A minibinder against a Leptolyngbya iron-containing alcohol dehydrogenase

A helical tryptophan, set among leucines and a methionine, is the landmark of this site on the iron-containing alcohol dehydrogenase of an unclassified Leptolyngbya. Lysines, arginines and a glutamate add charge to the surface. All structures and binding effects described here were predicted by computation, and none is an experimental finding.

Target sequence: MILANAGLGIVHGLASPMGGFLPIPHGVVCGTLMAAAVRANWQAMKAREPGNEAIAKMARLGQRLSKESGKSDAYYCDALVAILEDWTEQLELPRLNKYDIQTSDLNKILDQTQNRNNPIELTRNEIRALVEARL

Starting binder sequence: QSVLSKLRKMLLAVLDDTDDDDEEAEEFAEAVEAAIRGGSADPARALEAILSRRGGLSEDDREFWSILASFVSWVFEGVVELVAEERDSDDSD

Co-folded model of the target and the binder:
Amino acid sequence: MILANAGLGIVHGLASPMGGFLPIPHGVVCGTLMAAAVRANWQAMKAREPGNEAIAKMARLGQRLSKESGKSDAYYCDALVAILEDWTEQLELPRLNKYDIQTSDLNKILDQTQNRNNPIELTRNEIRALVEARL
Amino acid sequence: QSVLSKLRKMLLAVLDDTDDDDEEAEEFAEAVEAAIRGGSADPARALEAILSRRGGLSEDDREFWSILASFVSWVFEGVVELVAEERDSDDSD
């Protein structure tokens, strides 16, 4: 599965329950939440698991996408997040509230969200903040 | 259209190796655009096919492009839904 290769299982874990309860296409969820998920994973790893092996993979991707050299892993992870967020904004990917997803839906979504194949186990509050960033 | 043009520019920028002909990047962007118009999209497969033709890819390069293809696929799926909304008013058999 492509999602497992990117280490963003949390996005798939959110897209499944959203598509089951709410009138939102699976691809819209995946597209609009991708950058927010990368940010959430990076911030959680930086704070709680700075030795997480996924950090090096994210940094390498950020280095290649930014086309820079001579910087730290943290710099490249920040660059990765910024680049993906820029893609989200420039493509004008729809926010979740376009599909009538509101804060009141979050508890039901979070109750059914699976955190498989994600490089770090995000807390419920971290997952909530991830989704709220794209309402 | 405008969304497709932006996606195309982003893909070309990601695939640009500065000193090389970016004909492969144009081919990938056209393949992605055509898949969006056809209502069936697999940009990860298209990207892998283009990269396979480059030859000499290391395992590290394969992993990088596989991860990138995953990100592009997710962005692409969001774009497909936007284009589908526009296509409903211009349906062709």

The 93-residue binder met the target with helices 1 and 4. Each design was made from the best one so far, called the template, and compared with it. Residues belong to the binder unless identified as the target's.

The first design combined D61→Q and F71→E in helix 4. D61 had formed a salt bridge with target R64, and F71 had rested against target L8, M34, L61 and L84. The variant was predicted to bind less tightly than the template, and no reliable pose emerged. Either the lost ion pair or a carboxylate placed among hydrophobic side chains could have been responsible.

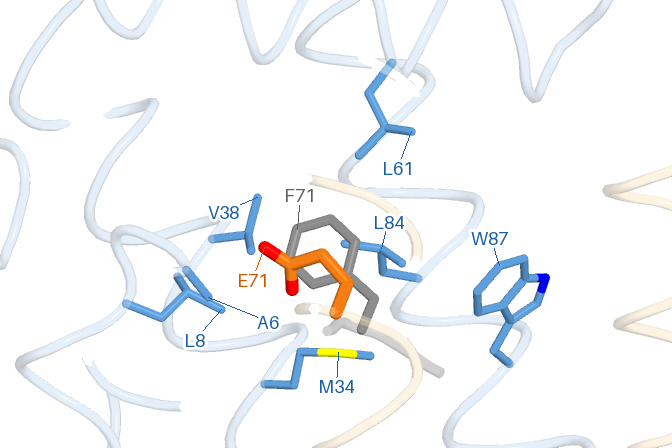
F71→E near target M34, L61, L84 and W87, with the old side chain gray, the new one orange and target residues blue. Throughout, dashed lines are the polar contacts of just the one model drawn; the description keeps to bonds found in a majority of the models.

D61→Y changed only the aspartate that paired with target R64. Binding was expected to be weaker than the template's. The binder again could not be placed with confidence, which suggested that the negative charge mattered and an aromatic ring could not stand in for it.

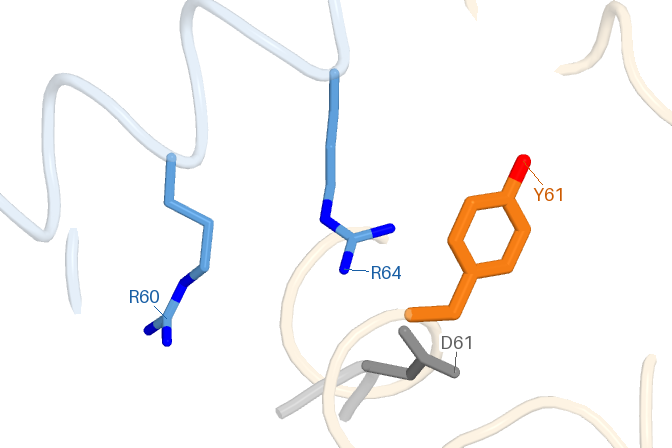
D61→Y beside target R60 and R64.

D19→G removed a loop side chain that had no lasting contact with the target. When it was introduced, modelled binding held steady. Glycine found no partner either, as seemed natural so far from the interface, and the template was retained.

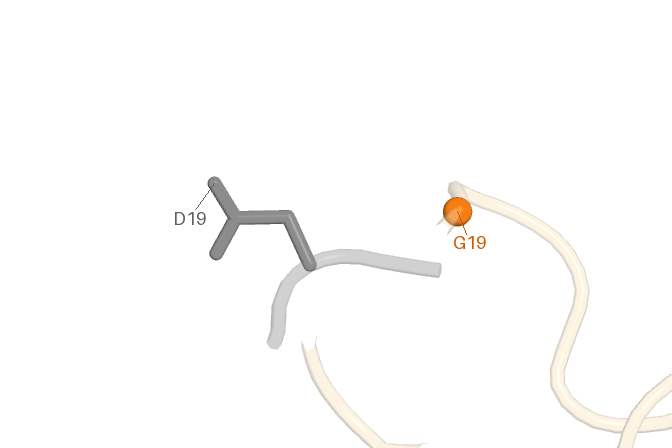
D19→G, with the old binder overlaid on the new pose and no target residue near enough to draw.

V79→I enlarged a helix 4 residue that grazed target L93. For predicted binding, the mutation was inconsequential, and it was not kept. Isoleucine made no stable contact, so its extra carbon apparently filled nothing, although E81 gained a hydrogen bond to the backbone of target G27.

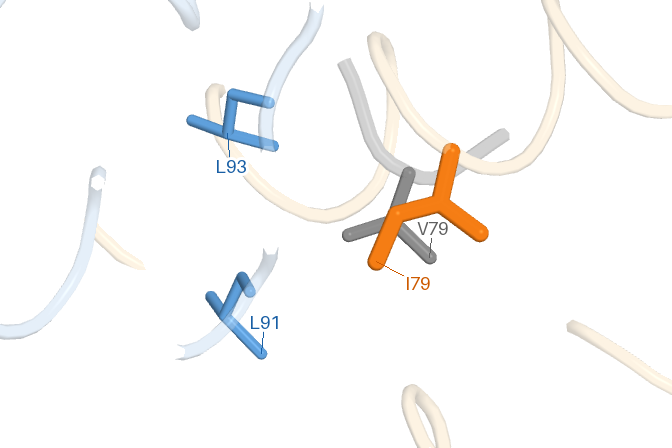
V79→I near target L91 and L93.

Farther along helix 4, E85→S replaced the salt-bridge partner of target K98. Following the mutation, computed binding was essentially unaltered, and E85 stayed. Serine had no steady contact, implying that this ion pair added little, as is common when water competes for both charges.

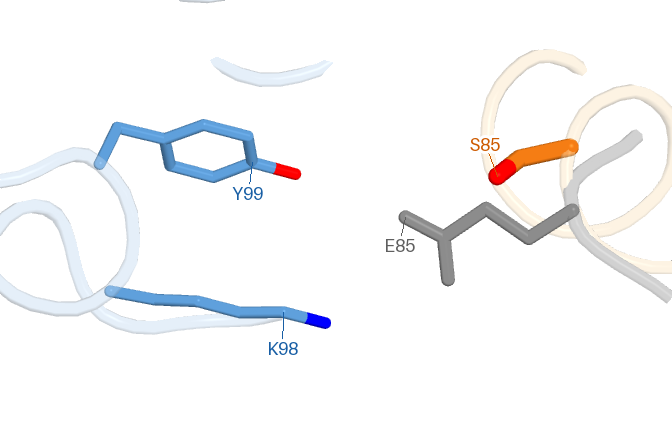
E85→S near target K98 and Y99.

I67→F put an aromatic ring at a helix 4 position that had touched target A6. If tested, this design should come out ahead of the template, according to the prediction. Phenylalanine reached target L3, L61, L65, L84 and W87, probably filling a hydrophobic hollow beyond the reach of isoleucine. F71 gave up target L61 and L84, E81 drew back from target P25, and E77 gained a hydrogen bond to the backbone of target G27. This design became the template.

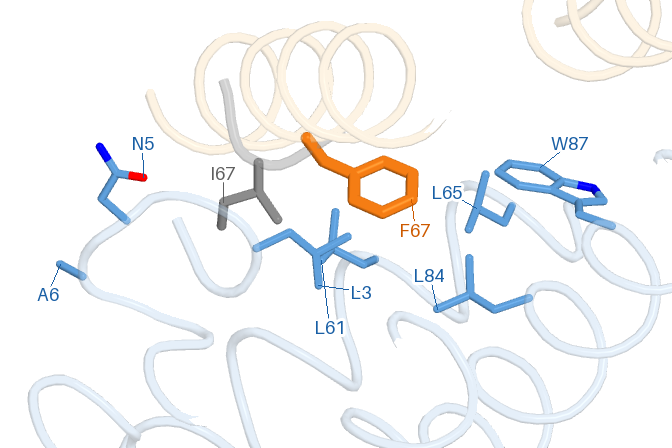
I67→F among target L3, L61, L65, L84 and W87.

E63→Q and F71→H came together in helix 4, where E63 now paired with target R60 and F71 lay against target M34 and W87. The variant was expected to bind less tightly than the template. It yielded no dependable pose. Like the earlier glutamate, histidine may have been too polar for position 71, but neither was examined alone.

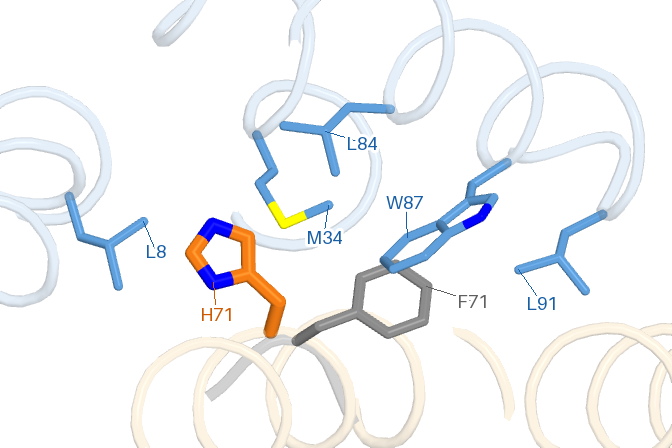
F71→H near target M34, L84, W87 and L91.

E81→Y altered a helix 4 glutamate that only brushed target P25 and V28. Predicted binding was on par with that of the template, which was retained. The ring settled against nothing, suggesting that the position was peripheral.

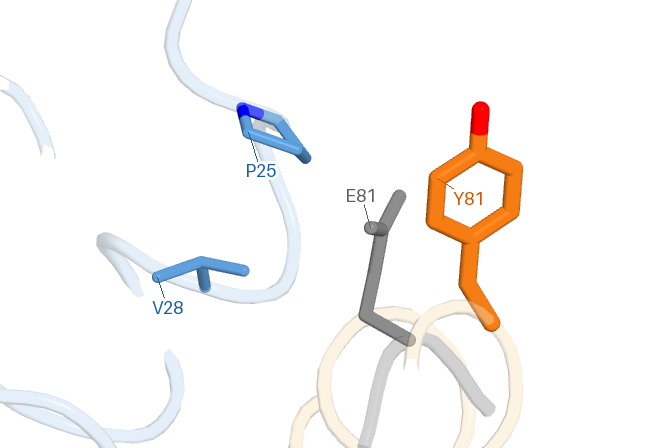
E81→Y beside target P25 and V28.

V75→Q exchanged a helix 4 valine in contact with target L93 for a longer, polar residue. With this mutation in the template, modelled binding declined. Glutamine touched target M34 and hydrogen-bonded to the backbone of target G31, but F67 lost target L84 and E77 lost its bond to target G27. The new bond probably did not repay the cost of burying an amide and disturbing its neighbours.

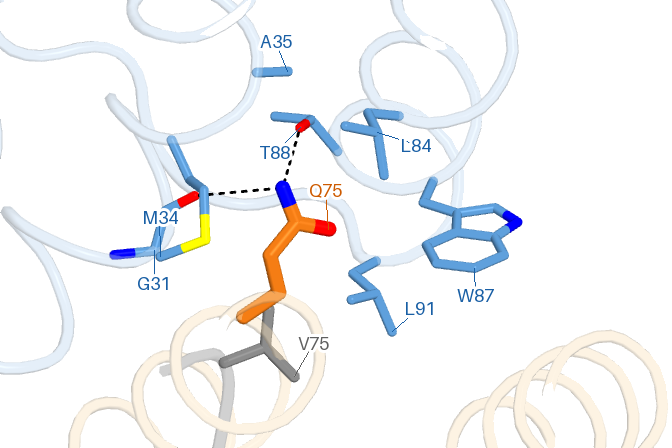
V75→Q near target G31, M34, W87 and L91.

E63→Y replaced the helix 4 partner of target R60, this time alone. The mutation made no appreciable difference to predicted binding and was left behind. Tyrosine leaned on target K57 and L61, perhaps trading a salt bridge for packing of similar worth. That tolerance pointed toward F71→H as the likelier liability in the earlier pair.

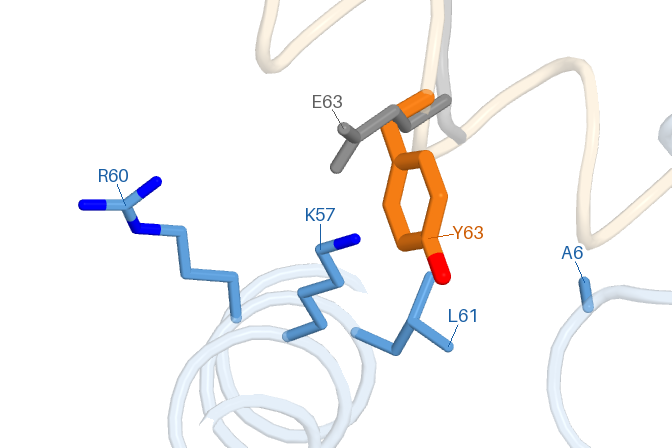
E63→Y near target K57, R60 and L61.

W74→A and L82→Q were made together in helix 4. W74 had contacted target L8, V11, H12, C30 and M34, and L82 had touched target P94. Following these mutations, computed binding was enhanced. A74 met target L3 and formed a backbone-to-backbone hydrogen bond with target G31. Q82 and V3 both lay against target E92, although E86 also approached that like charge. Removing the bulky indole may have let the helix seat more closely, but this design could not apportion the credit. Both mutations entered the template.

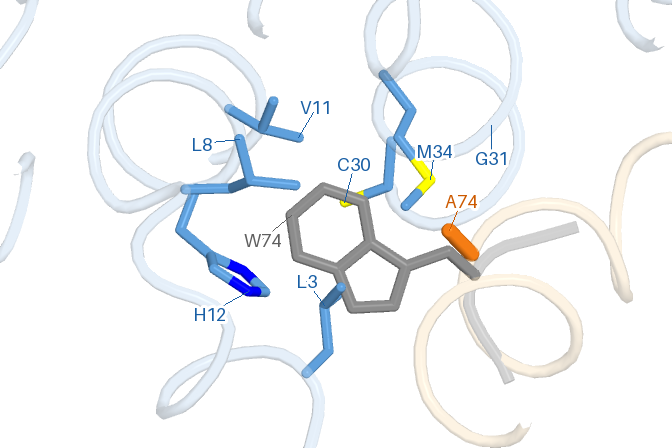
W74→A near target L3, L8, V11, H12, C30, G31 and M34.

Another helix 4 design paired S70→I with E81→Y. S70 had lightly touched target I2, L3 and A6, while E81 now hydrogen-bonded to target Y99. In a test, this design would be expected to fall behind the template. I70 packed against target I2 and A6, and Y81 against target P25, but V3 left target E92, K6 lost a hydrogen bond to target Q90, and A74 shifted from target L3 to C30. Crowding at position 70 was a plausible cause, though the earlier tolerance of E81→Y might not have carried over to this template.

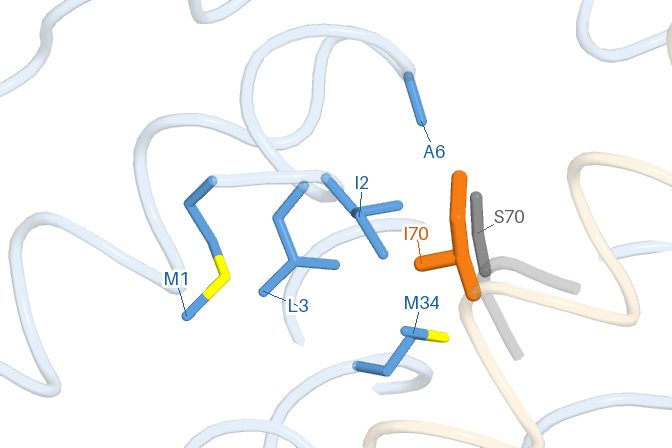
S70→I near target I2, L3 and A6.

In helix 1, K6→I replaced a lysine that formed a salt bridge with target E92 and a hydrogen bond to the backbone of target Q90. The variant was predicted to bind far less tightly than the template. Isoleucine touched target L91 but could make neither polar interaction. V3, L7 and A74 lost their contacts with target E92, L91 and L3, respectively, and new contacts at D60, E63 and F64 did not compensate. The lysine appeared to hold helix 1 in place.

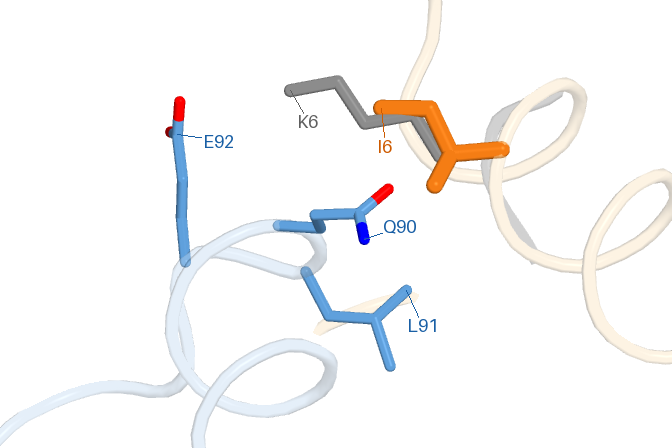
K6→I beside target Q90, L91 and E92.

D17→E lengthened a loop residue that had no persistent target contact. Expected binding was weaker than the template's. Glutamate reached target K67 and S70 gained a hydrogen bond to the backbone of target I2, while A74 lost target L3. These contacts did not clearly explain the result.

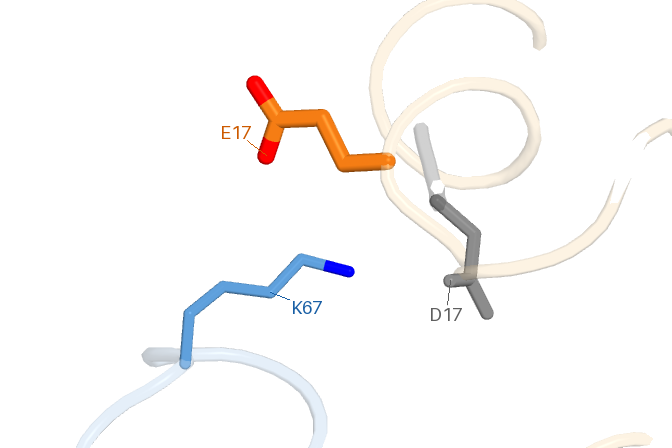
D17→E beside target K67.

M10→I changed a helix 1 residue lying against target W87 and L91. When it was introduced, predicted binding improved. Isoleucine kept the same partners, S70 settled against target I2, and K6 exchanged its hydrogen bond to target Q90 for packing. A branched, less flexible side chain may have covered the same patch while sacrificing less freedom of motion. The mutation was carried forward.

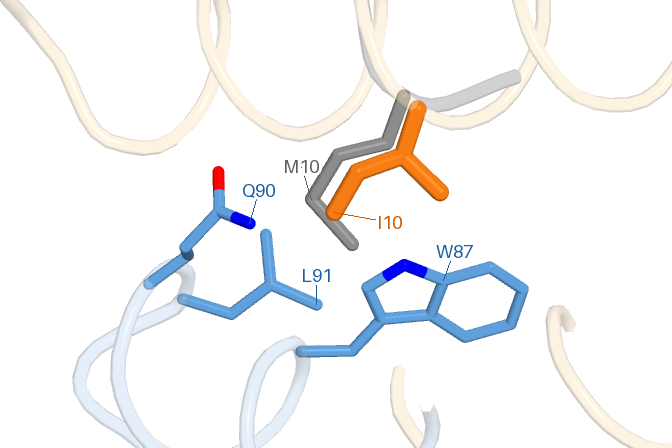
M10→I near target W87, Q90 and L91.

A74→W restored the original helix 4 residue where alanine shared a backbone hydrogen bond with target G31. For modelled binding, the mutation was harmful. Tryptophan contacted target L8, V11, H12, G27, C30, G31 and M34, yet the backbone bond was gone, and V3, K6 and S70 lost their packing against target E92, Q90 and I2, respectively. This single reversal supported a benefit from alanine itself, with the indole probably gaining local contact at the expense of the overall fit.

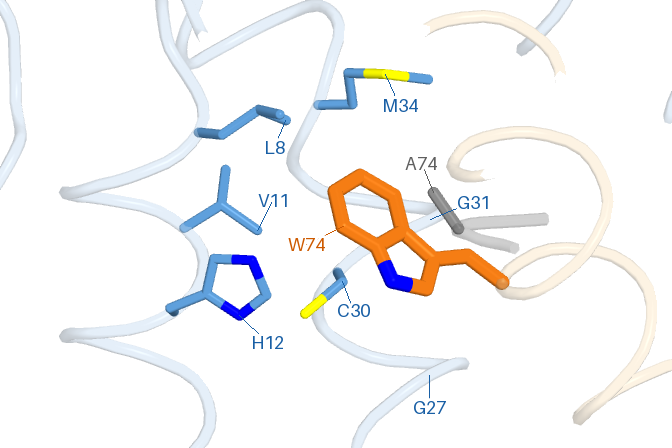
A74→W among target L8, V11, H12, G27, C30, G31 and M34.

The best design therefore carried M10→I, I67→F, W74→A and L82→Q. Its predicted binding was far better than that of the starting binder, and its interface was modelled with moderate confidence.

Final binder sequence: QSVLSKLRKILLAVLDDTDDDDEEAEEFAEAVEAAIRGGSADPARALEAILSRRGGLSEDDREFWSFLASFVSAVFEGVVEQVAEERDSDDSD

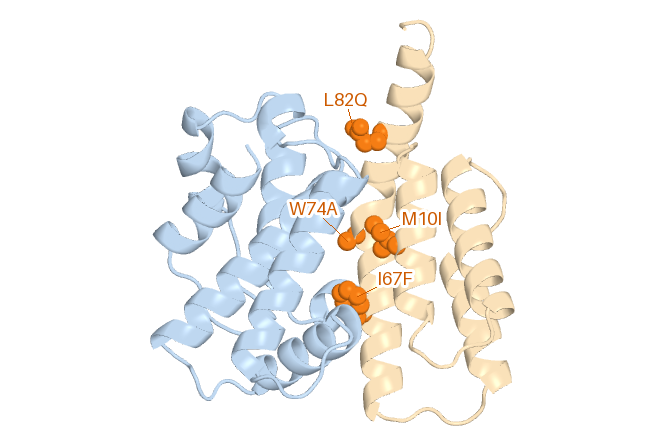
The final complex, with the target pale blue, the binder pale orange and side chains that differ from the start shown as orange spheres.

The predictions favored a hydrophobic face over target M34, W87, L91 and the neighbouring leucines. It comprised phenylalanine at binder position 67, isoleucine at 10, valine at 75 and, on less direct evidence, phenylalanine at 71. At 74 they preferred a small alanine, whose backbone could bond to target G31. Around this core they favored K6 opposite target E92 and D61 opposite target R64, whereas the salt bridges of E63 and E85 appeared dispensable and the separate value of Q82 remained unknown. They argued against removing the charge at 6 or 61, placing polar side chains at 75 and probably 71, lengthening D17, and adding bulk at 74 and perhaps 70, even where that bulk touched more of the target.